# Reading a nanobody interface with a bacterial PilZ domain

The target is a bacterial PilZ domain-containing protein, shown here as a sequence that may cover only one domain.

Target sequence: MTSPKEGKPRIGIVNIERRKYPRFSIDLPIEYHRVQSTVIHTGRALNASEGGLLIYLPEKMEMGQQLSLRLFFHSGSSMNTIEMTGEVMWIDIHLDMNWGDYRTGLKLIDISPEDLERLKDFLLSLTN

Starting nanobody: DVQLVESGGGLVQPGGSLRLSCAASGDTFSDYAFGWYRQAPGKQRELVATILSDGGTYYADSVKGRFTISRDNAKNTVYLQMNSLRPEDTAVYYCNAWDEEYFPLDDDYWGQGTLVTVSS

This is the structural model for those sequences.
């Protein structure tokens, strides 16, 4: 599933069907890069839902910056990845000695159907 | 369903002020976060302010100290107070709503926008 491109507003009634999914506390490594760059950096994801991530980064992002991310987790004996694109919706300075100084809220804006299914399955597994 | 309608744009002189409104209809307004974006002719749309469902506010560096985003859950309305306006603030302004906990469906829609022109 892919989101429509930014900059294509549509006039009229927008049917946003609200679904309640809990946010989950996690502590997982990520790799990321700005979508216009190939320079890969690392960070941590500390909170996740289907709609967004809370990540800690060693660098300050700009509002609206799109990031390509790879989230790493274990499933059985294997390391697995979920790839997604997020848009930075907010940044806060947080002195967290383990994960970096910049708490960053991402809205997930693009994810393959396969990786969305993996994300959902992963989040569901945390409810056990 | 949520409908978003922006209003309050107009022509203003440099140094002036305007307040934009984003009226939302539908249920659960208080559960959503909102953002104000702007797009000048021939330029990419940029996010200028965010207000979270808990009331936290965040701003692009280009507008910090001049713009204030706020929400009134009783009126289902988000505001953007724009002070000390400059010609470079000229753009069509759009609001957008999203659920912080739910991946957006294909219907990531916006209103028609409201034009702000800052000129002598």
């Amino acid at each position: 599933m892919t989101s429509p491109k930014e900059g294509k507003p549509r006039i009229g009634i927008v049917n946003i069907e609200r679904r309640k999914y809990p946010r989950f506390s996690i502590d997982l490594p990520i790799e990321y890069h700005r979508v216009q760059s190939t320079v890969i950096h690392t960070g941590r994801a500390l909170n996740a839902s289907e709609g967004g991530l809370l990540i800690y980064l060693p660098e300050k992002m700009e509002m609206g910056q799109q990031l390509s991310l790879r989230l790493f987790f274990h499933s059985g004996s294997s390391m697995n990845t979920i790839e997604m694109t997020g848009e930075v919706m907010w940044i806060d300075i947080h002195l967290d000695m383990n994960w970096g100084d910049y708490r960053t809220g991402l809205k997930l804006i693009d994810i393959s159907p396969e990786d969305l299914e993996r994300l959902k399955d992963f989040l569901l597994s945390l409810t056990n | 369903d949520v409908q978003l309608v922006e209003s309050g744009g107009g022509l203003v002189q440099p140094g002036g002020s305007l307040r934009l409104s984003c009226a939302a209809s539908g249920d659960t307004f208080s559960d959503y976060a909102f953002g104000w974006y702007r797009q000048a002719p021939g330029k990419q749309r940029e996010l200028v302010a965010t207000i979270l469902s808990d009331g936290g506010t965040y701003y692009a560096d280009s507008v910090k100290g001049r713009f204030t985003i706020s929400r009134d859950n009783a009126k289902n309305t988000v505001y953007l107070q724009m002070n000390s306006l400059r010609p470079e603030d000229t753009a069509v302004y759009y609001c957008n709503a999203w659920d912080e906990e739910y991946f957006p469906l294909d219907d990531d829609y916006w209103g028609q926008g409201t034009l702000v022109t800052v000129s002598s």

The site spans target strands, including Glu87 to Asp92 and Lys107 to Asp110, and loops carrying Arg19, Tyr21, Arg23 and Met63. Numbering is sequential along each chain, without an antibody scheme.

All structures and binding effects here are computed estimates that only experiments could confirm. Every mutation is in the nanobody, and each mutant is compared with the template, the best design up to that point.

## Mutant 1

What does Y58R + Y102T + D108L + Y109F do to the starting design?

Result: Predicted affinity falls sharply. In the template, CDR2 Tyr58 lies against target Met63, Trp90 and Ile91. In CDR3, Tyr102 touches target Arg19 and Tyr21, Asp108 pairs with target Lys107, and Tyr109 has no steady partner. The mutant cannot be placed reliably, so lost aromatic packing and charge pairing are only suspected causes.

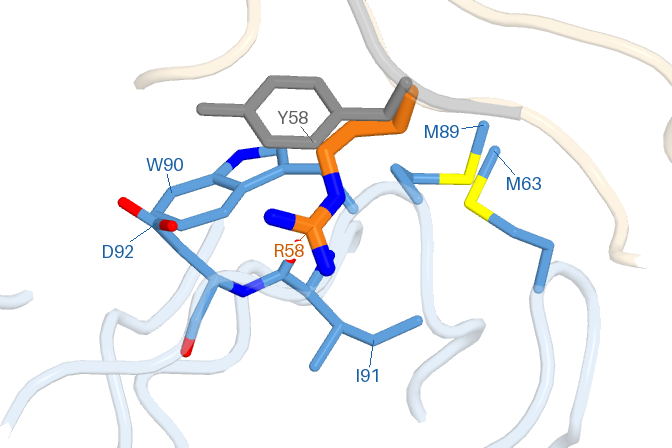
Y58R, overlaid on the template's pose, near target Met63, Trp90 and Asp92, with the old side chain gray, the new one orange and target residues blue. In every panel, a dashed line is a polar contact in that particular model; the text follows the consensus of the predictions, so the two can differ.

## Mutant 2

How does Y102F + P104F + D106E + Y109N, all in CDR3, fare?

Result: It is expected to hurt, and the binding mode is uncertain. Position 102 loses its hydroxyl, while Pro104, which grazed target Lys107 and Leu108, becomes bulky and less constrained. The other two positions had no steady contacts. A reshaped loop is one possible explanation.

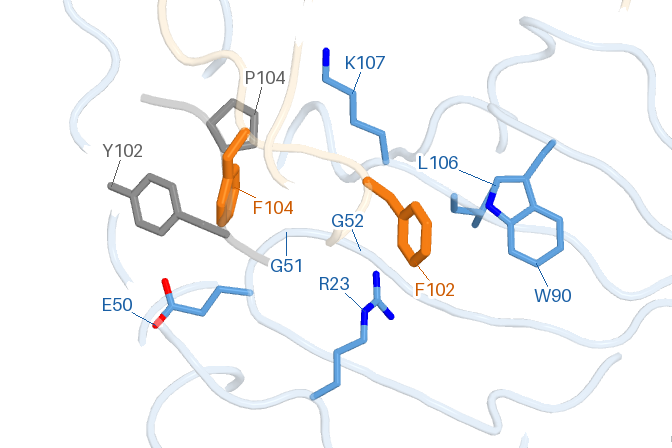
Y102F and P104F, overlaid on the template's pose, near target Arg23, Gly51 and Lys107.

## Mutant 3

What follows from the CDR3 mutations D99H + E101D + Y102K + D108N?

Result: The modelled interface improves greatly, and this becomes the template. The pose shifts. Where Glu101 only rested against target Arg23, the shorter Asp101 forms salt bridges with target Arg19 and Arg23, packs against Tyr21 and Ser49, and makes backbone hydrogen bonds with Glu50 and Gly51.

The binder's His99 and Lys102 both lie against target Tyr21, while Asn108 gives up the salt bridge to target Lys107. A carboxylate shared by two arginines is a plausible source of the gain, though no mutation is tested alone.

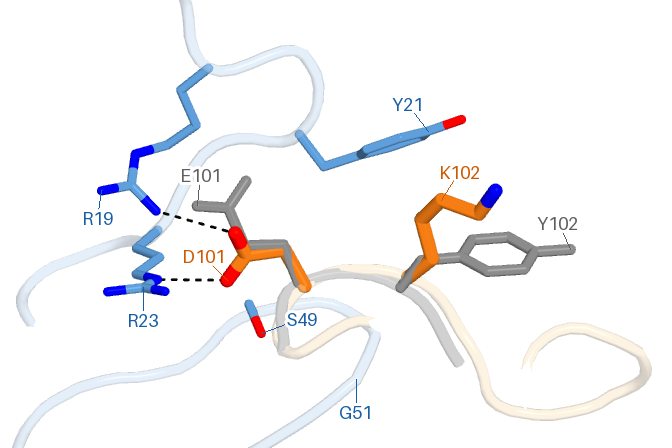
E101D and Y102K, with the old binder overlaid on the new pose, near target Arg19, Tyr21 and Arg23.

## Mutant 4

What happens with S53E + G56K + E100P + F103S?

Result: It is predicted to be beneficial and becomes the template. CDR2 Glu53 gains a salt bridge to target Arg23 as CDR3 position 100 loses one. Pro100 keeps the backbone hydrogen bond to target Ser49 and may stiffen the loop. Lys56 finds no steady partner.

The gain comes despite losses: Ser103 gives up phenylalanine's packing on target Glu50 and Leu116, binder Asp61 leaves target Lys60, and binder Asp101 loses its backbone bond to target Gly51.

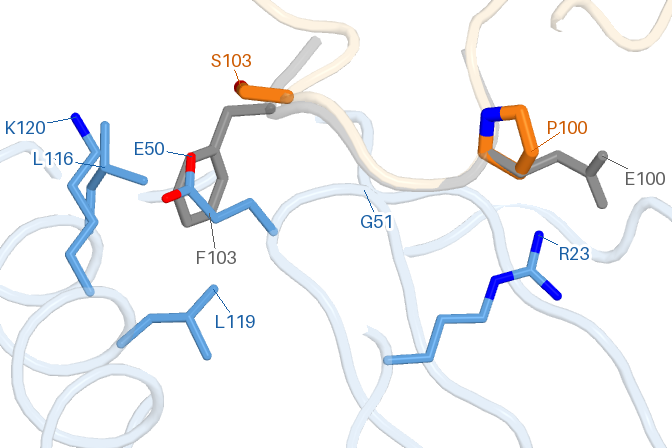
F103S and E100P near target Arg23, Glu50 and Leu116.

## Mutant 5

How does T50L + D101S + P104S + L105V compare?

Result: It is predicted to weaken binding severely, with no dependable pose. Leucine lacks the hydroxyl through which CDR2 Thr50 can bond to the backbone of target Met89, and serine lacks Asp101's charge. Packing by Pro104 on target Gly51, Lys107 and Leu108, and by Leu105 on target Ile109, may also suffer.

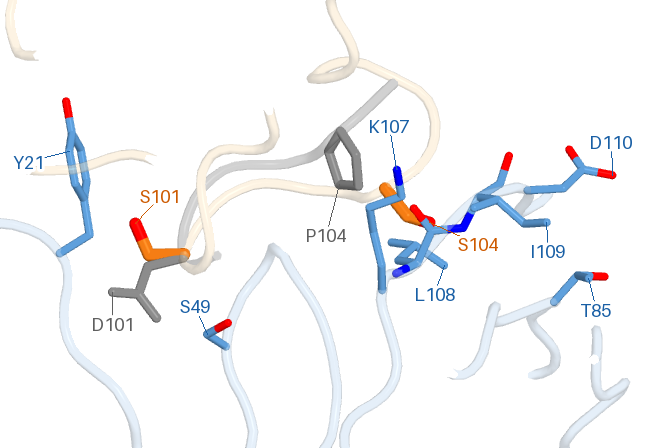
D101S and P104S, overlaid on the template's pose, near target Tyr21, Ser49 and Lys107.

## Mutant 6

What is the effect of D31R + Y58I + W98F + D101W?

Result: The mutant is predicted to be strongly deleterious, and its placement is unresolved. Tryptophan cannot reproduce Asp101's salt bridges, nor isoleucine the hydrogen bond Tyr58 now makes to target Asp92. Phe98 offers a smaller ring where Trp98 covered target Met89 and Lys107. CDR1 Asp31 had no steady contact.

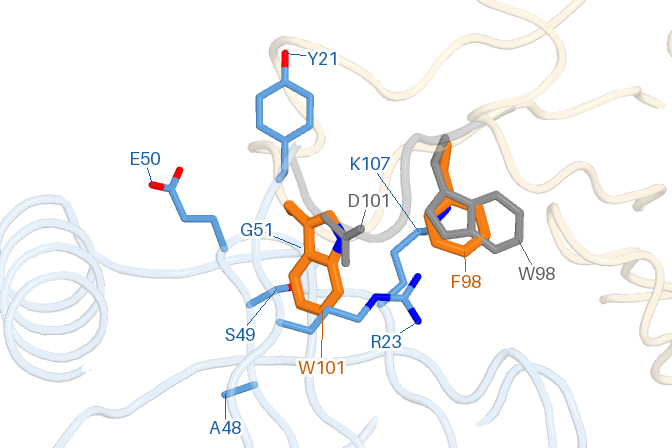
D101W and W98F, overlaid on the template's pose, near target Tyr21, Arg23 and Lys107.

## Mutant 7

What does the CDR2 set T50I + L52M + Y58R + Y59L do?

Result: The modelled interface deteriorates. Ile50 packs on target Met63 and Met89 but loses the backbone hydrogen bond, and Met52 loses leucine's contact with target Trp90. Arg58 forms a salt bridge with target Asp92 but no longer touches Ile91; Leu59 stays marginal. The new charge pair and some extra CDR3 packing apparently fail to compensate.

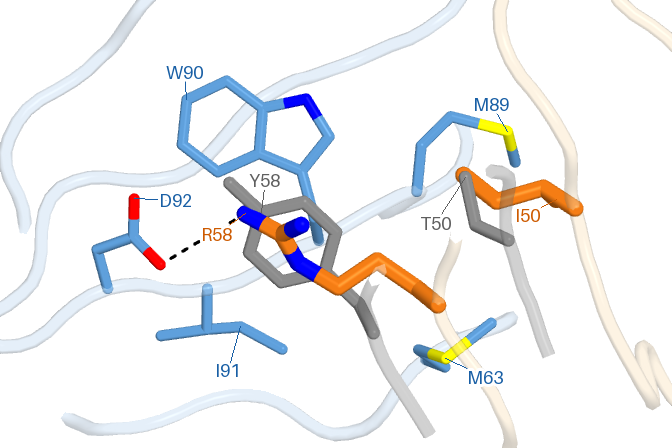
Y58R and T50I near target Met63, Met89 and Asp92.

## Mutant 8

Where does Y58K + P100T + D101T + P104L lead?

Result: Predicted affinity drops steeply, and no convincing pose emerges. CDR3 loses two prolines and the charge facing target Arg19 and Arg23, while CDR2 loses its ring beside target Trp90. Greater flexibility and lost contacts could both contribute.

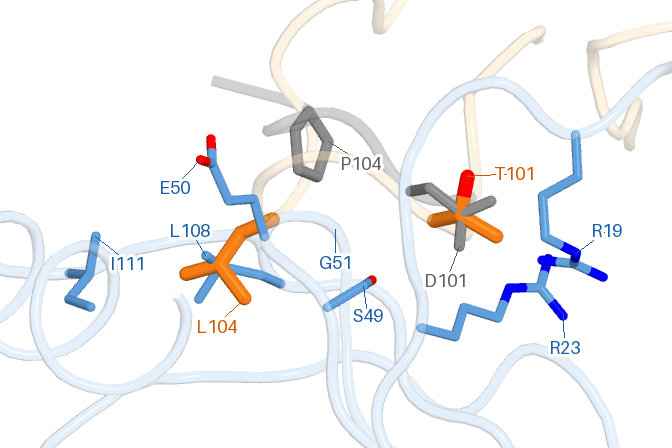
P104L and D101T, overlaid on the template's pose, near target Arg19, Arg23 and Leu108.

## Mutant 9

How does L52F + Y58W + H99V + D101Y perform?

Result: It is expected to hurt badly. Larger rings at 52 and 58 might crowd target Trp90, Val99 removes the ring that met target Tyr21, and Tyr101 offers the arginines no charge. Without a trustworthy pose, these remain inferences.

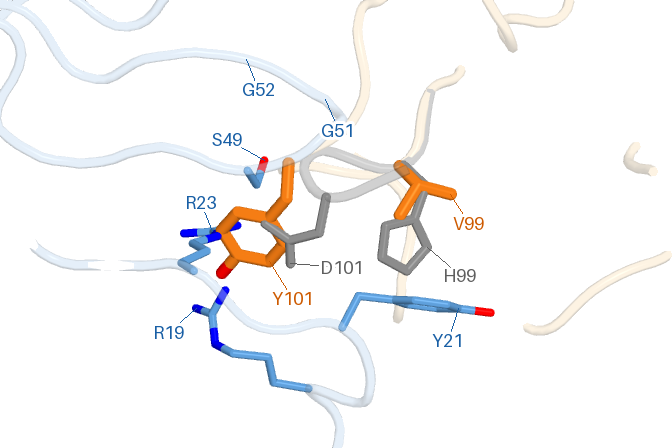
D101Y and H99V, overlaid on the template's pose, near target Arg19, Tyr21 and Arg23.

## Mutant 10

What comes of L52I + P100I + L105E + N108D?

Result: The modelled interface deteriorates markedly. Ile52 only brushes target Trp90, and Glu105 loses leucine's packing on target Ile109. Yet Asp108 restores the salt bridge to target Lys107, and Ile100 adds packing and backbone bonds around target Gly51 and Gly52. Lost hydrophobic contact or loop rigidity may matter, but the contacts do not readily explain so large a decline.

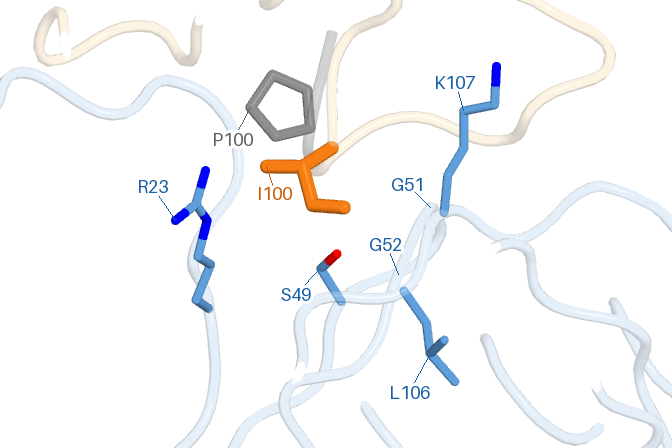
P100I near target Arg23, Gly51 and Gly52.

## Mutant 11

What does L52V + Y58F + D101S + S103R change?

Result: Predicted affinity falls a long way. Ser101 hydrogen-bonds to the backbone of target Tyr21 but loses both salt bridges, and binder Glu53 also loses its bridge to target Arg23. Phe58 drops the contact with target Asp92, and Val52 scarcely reaches target Trp90. Arg103's new packing on target Leu116 seems a poor exchange.

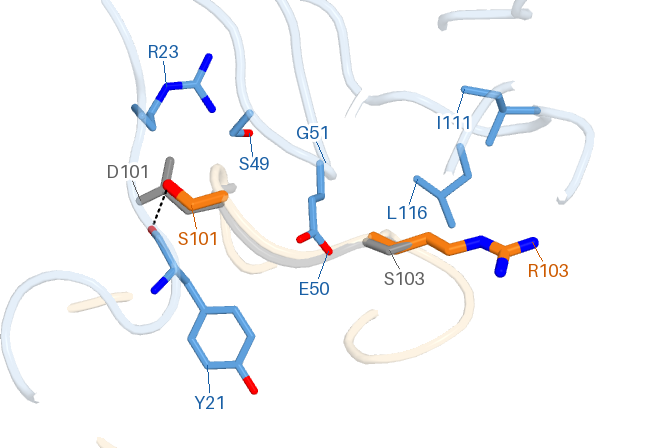
D101S and S103R near target Tyr21, Arg23 and Leu116.

## Mutant 12

What is the outcome of Y58F + D101E + K102S + S103E?

Result: It is predicted to weaken binding greatly. The pose shifts, and Glu101, though still acidic, pairs with neither target arginine, suggesting that length matters as well as charge. Binder Glu53 loses target Arg23, and Phe58 loses target Ile91 and Asp92. Ser102 trades target Tyr21 for a backbone bond with Gly51, while Glu103 gains a salt bridge to target Lys120.

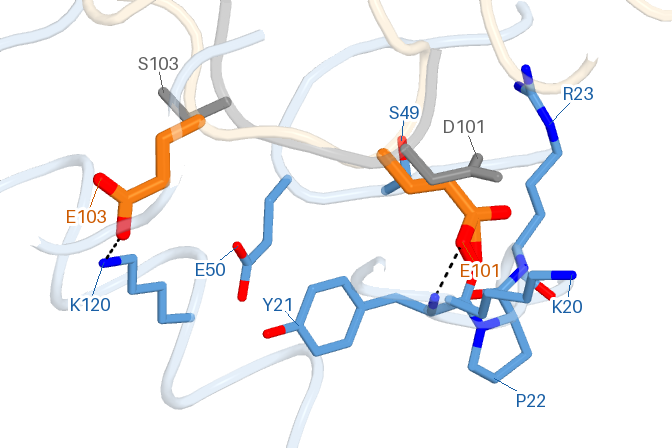
D101E and S103E, with the old binder overlaid on the new pose, near target Tyr21, Arg23 and Lys120.

## Mutant 13

How does E53T + S103G + L105S + N108Y fare?

Result: The combination is predicted to be deleterious. Thr53 loses the salt bridge to target Arg23, which binder Asp101 also stops packing against, and Ser105 leaves target Ile109. Gly103 remains peripheral. These losses probably outweigh Tyr108's packing on target Lys107 and new hydrogen bonds elsewhere.

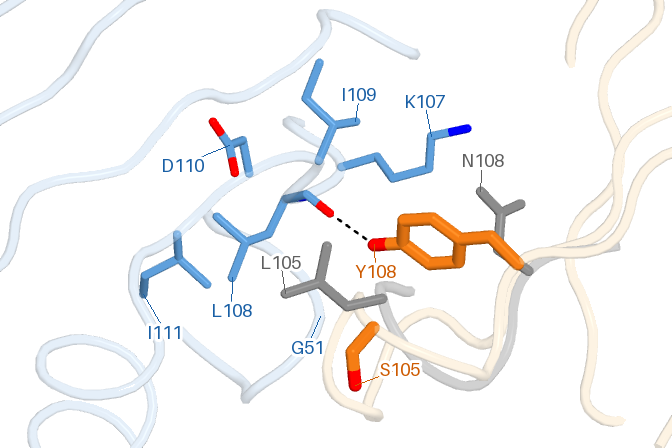
N108Y and L105S near target Lys107 and Ile109.

## Mutant 14

What happens with D31E + T50Y + H99F + D101Y?

Result: It is expected to hurt substantially, and the model settles on no reliable pose. Glu31 keeps a charge at a noncontacting position, and Phe99 keeps a ring where histidine met target Tyr21. Likelier causes are the bulk of Tyr50 beside target Met89 and the missing carboxylate at 101.

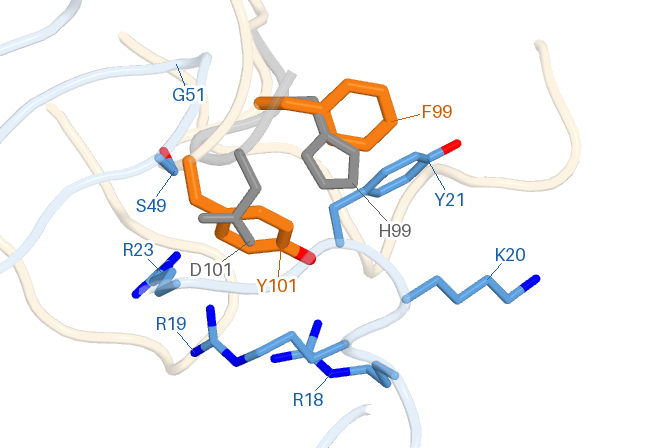
D101Y and H99F, overlaid on the template's pose, near target Arg19, Tyr21 and Arg23.

## Mutant 15

What does L52T + D54G + D101G + L105D do?

Result: A large fall in affinity is predicted, with the pose in doubt. Gly101 has no side chain for the target's arginines, and polar residues replace the leucines that met target Trp90 and Ile109. Asp54 had no steady contact to lose.

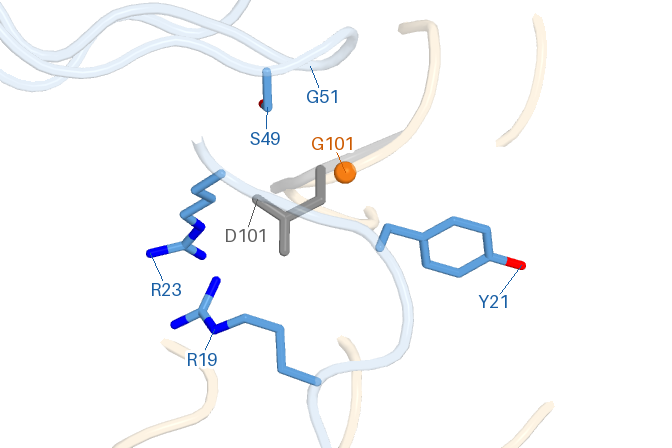
D101G, overlaid on the template's pose, near target Arg19, Tyr21 and Arg23.

## Mutant 16

How does Y58F + W98D + D101V + L105V compare?

Result: It is predicted to be highly deleterious and yields no credible pose. Asp98 removes the broad ring against target Met89 and Lys107, Val101 removes the charge, Phe58 lacks the hydroxyl for target Asp92, and Val105 has less reach toward target Ile109. Their separate costs are unknown.

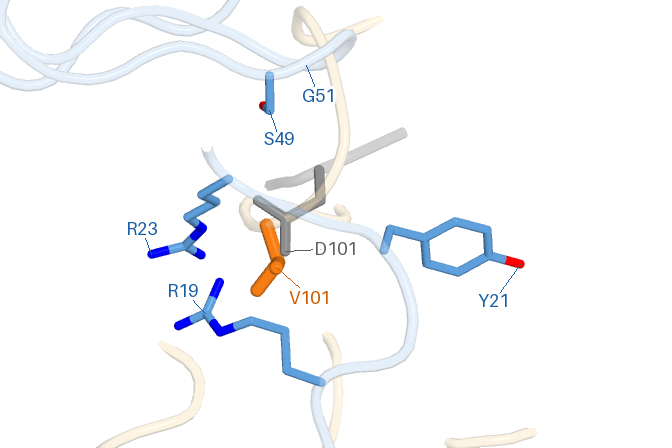
D101V, overlaid on the template's pose, near target Arg19, Tyr21 and Arg23.

## The resulting design

The best design is mutant 4, which carries S53E + G56K + D99H + E100P + E101D + Y102K + F103S + D108N. Its interface is confidently modelled, and it is predicted to bind far better than the start.

Final nanobody: DVQLVESGGGLVQPGGSLRLSCAASGDTFSDYAFGWYRQAPGKQRELVATILEDGKTYYADSVKGRFTISRDNAKNTVYLQMNSLRPEDTAVYYCNAWHPDKSPLDDNYWGQGTLVTVSS

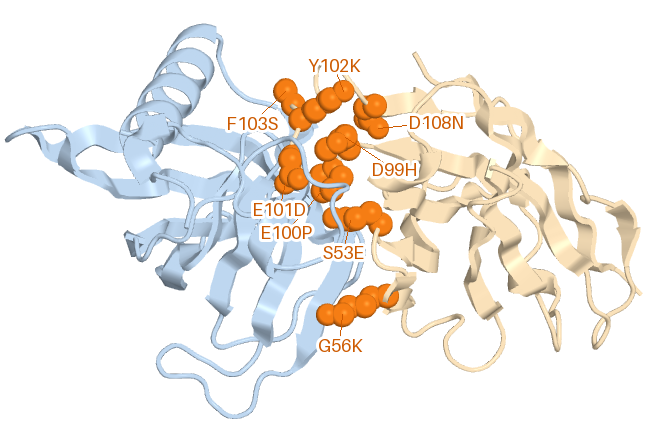
The whole final complex, with the target pale blue, the binder pale orange and side chains that differ from the start as orange spheres.

## What this target wants

The predictions favor acidic residues facing the target's arginines: binder Asp101 for Arg19 and Arg23, and binder Glu53 for Arg23. Every mutant replacing Asp101 fares far worse, even with glutamate, although all carry other mutations. Nearby, binder His99 and Lys102 meet target Tyr21, and Pro100 bonds through its backbone to target Ser49.

On the strands, the favored design keeps binder Tyr58, with a ring for target Met63, Trp90 and Ile91 and a hydroxyl for Asp92. Small, polar Thr50 bonds to the backbone of target Met89. Binder Leu47 and Trp98 pack on target Met89, Leu52 on Trp90, Pro104 on Leu108 and Leu105 on Ile109. Binder Tyr37 and Asn96 supply hydrogen bonds to target Glu87 and Lys107, respectively.

The predictions argue against neutralizing or lengthening Asp101, enlarging Thr50, replacing Tyr58, or making the contacting leucines polar. A large side chain at binder position 103 and an acid at 108 appear dispensable, and new salt bridges to target Asp92, Lys107 or Lys120 do not rescue mutants that give up these other contacts.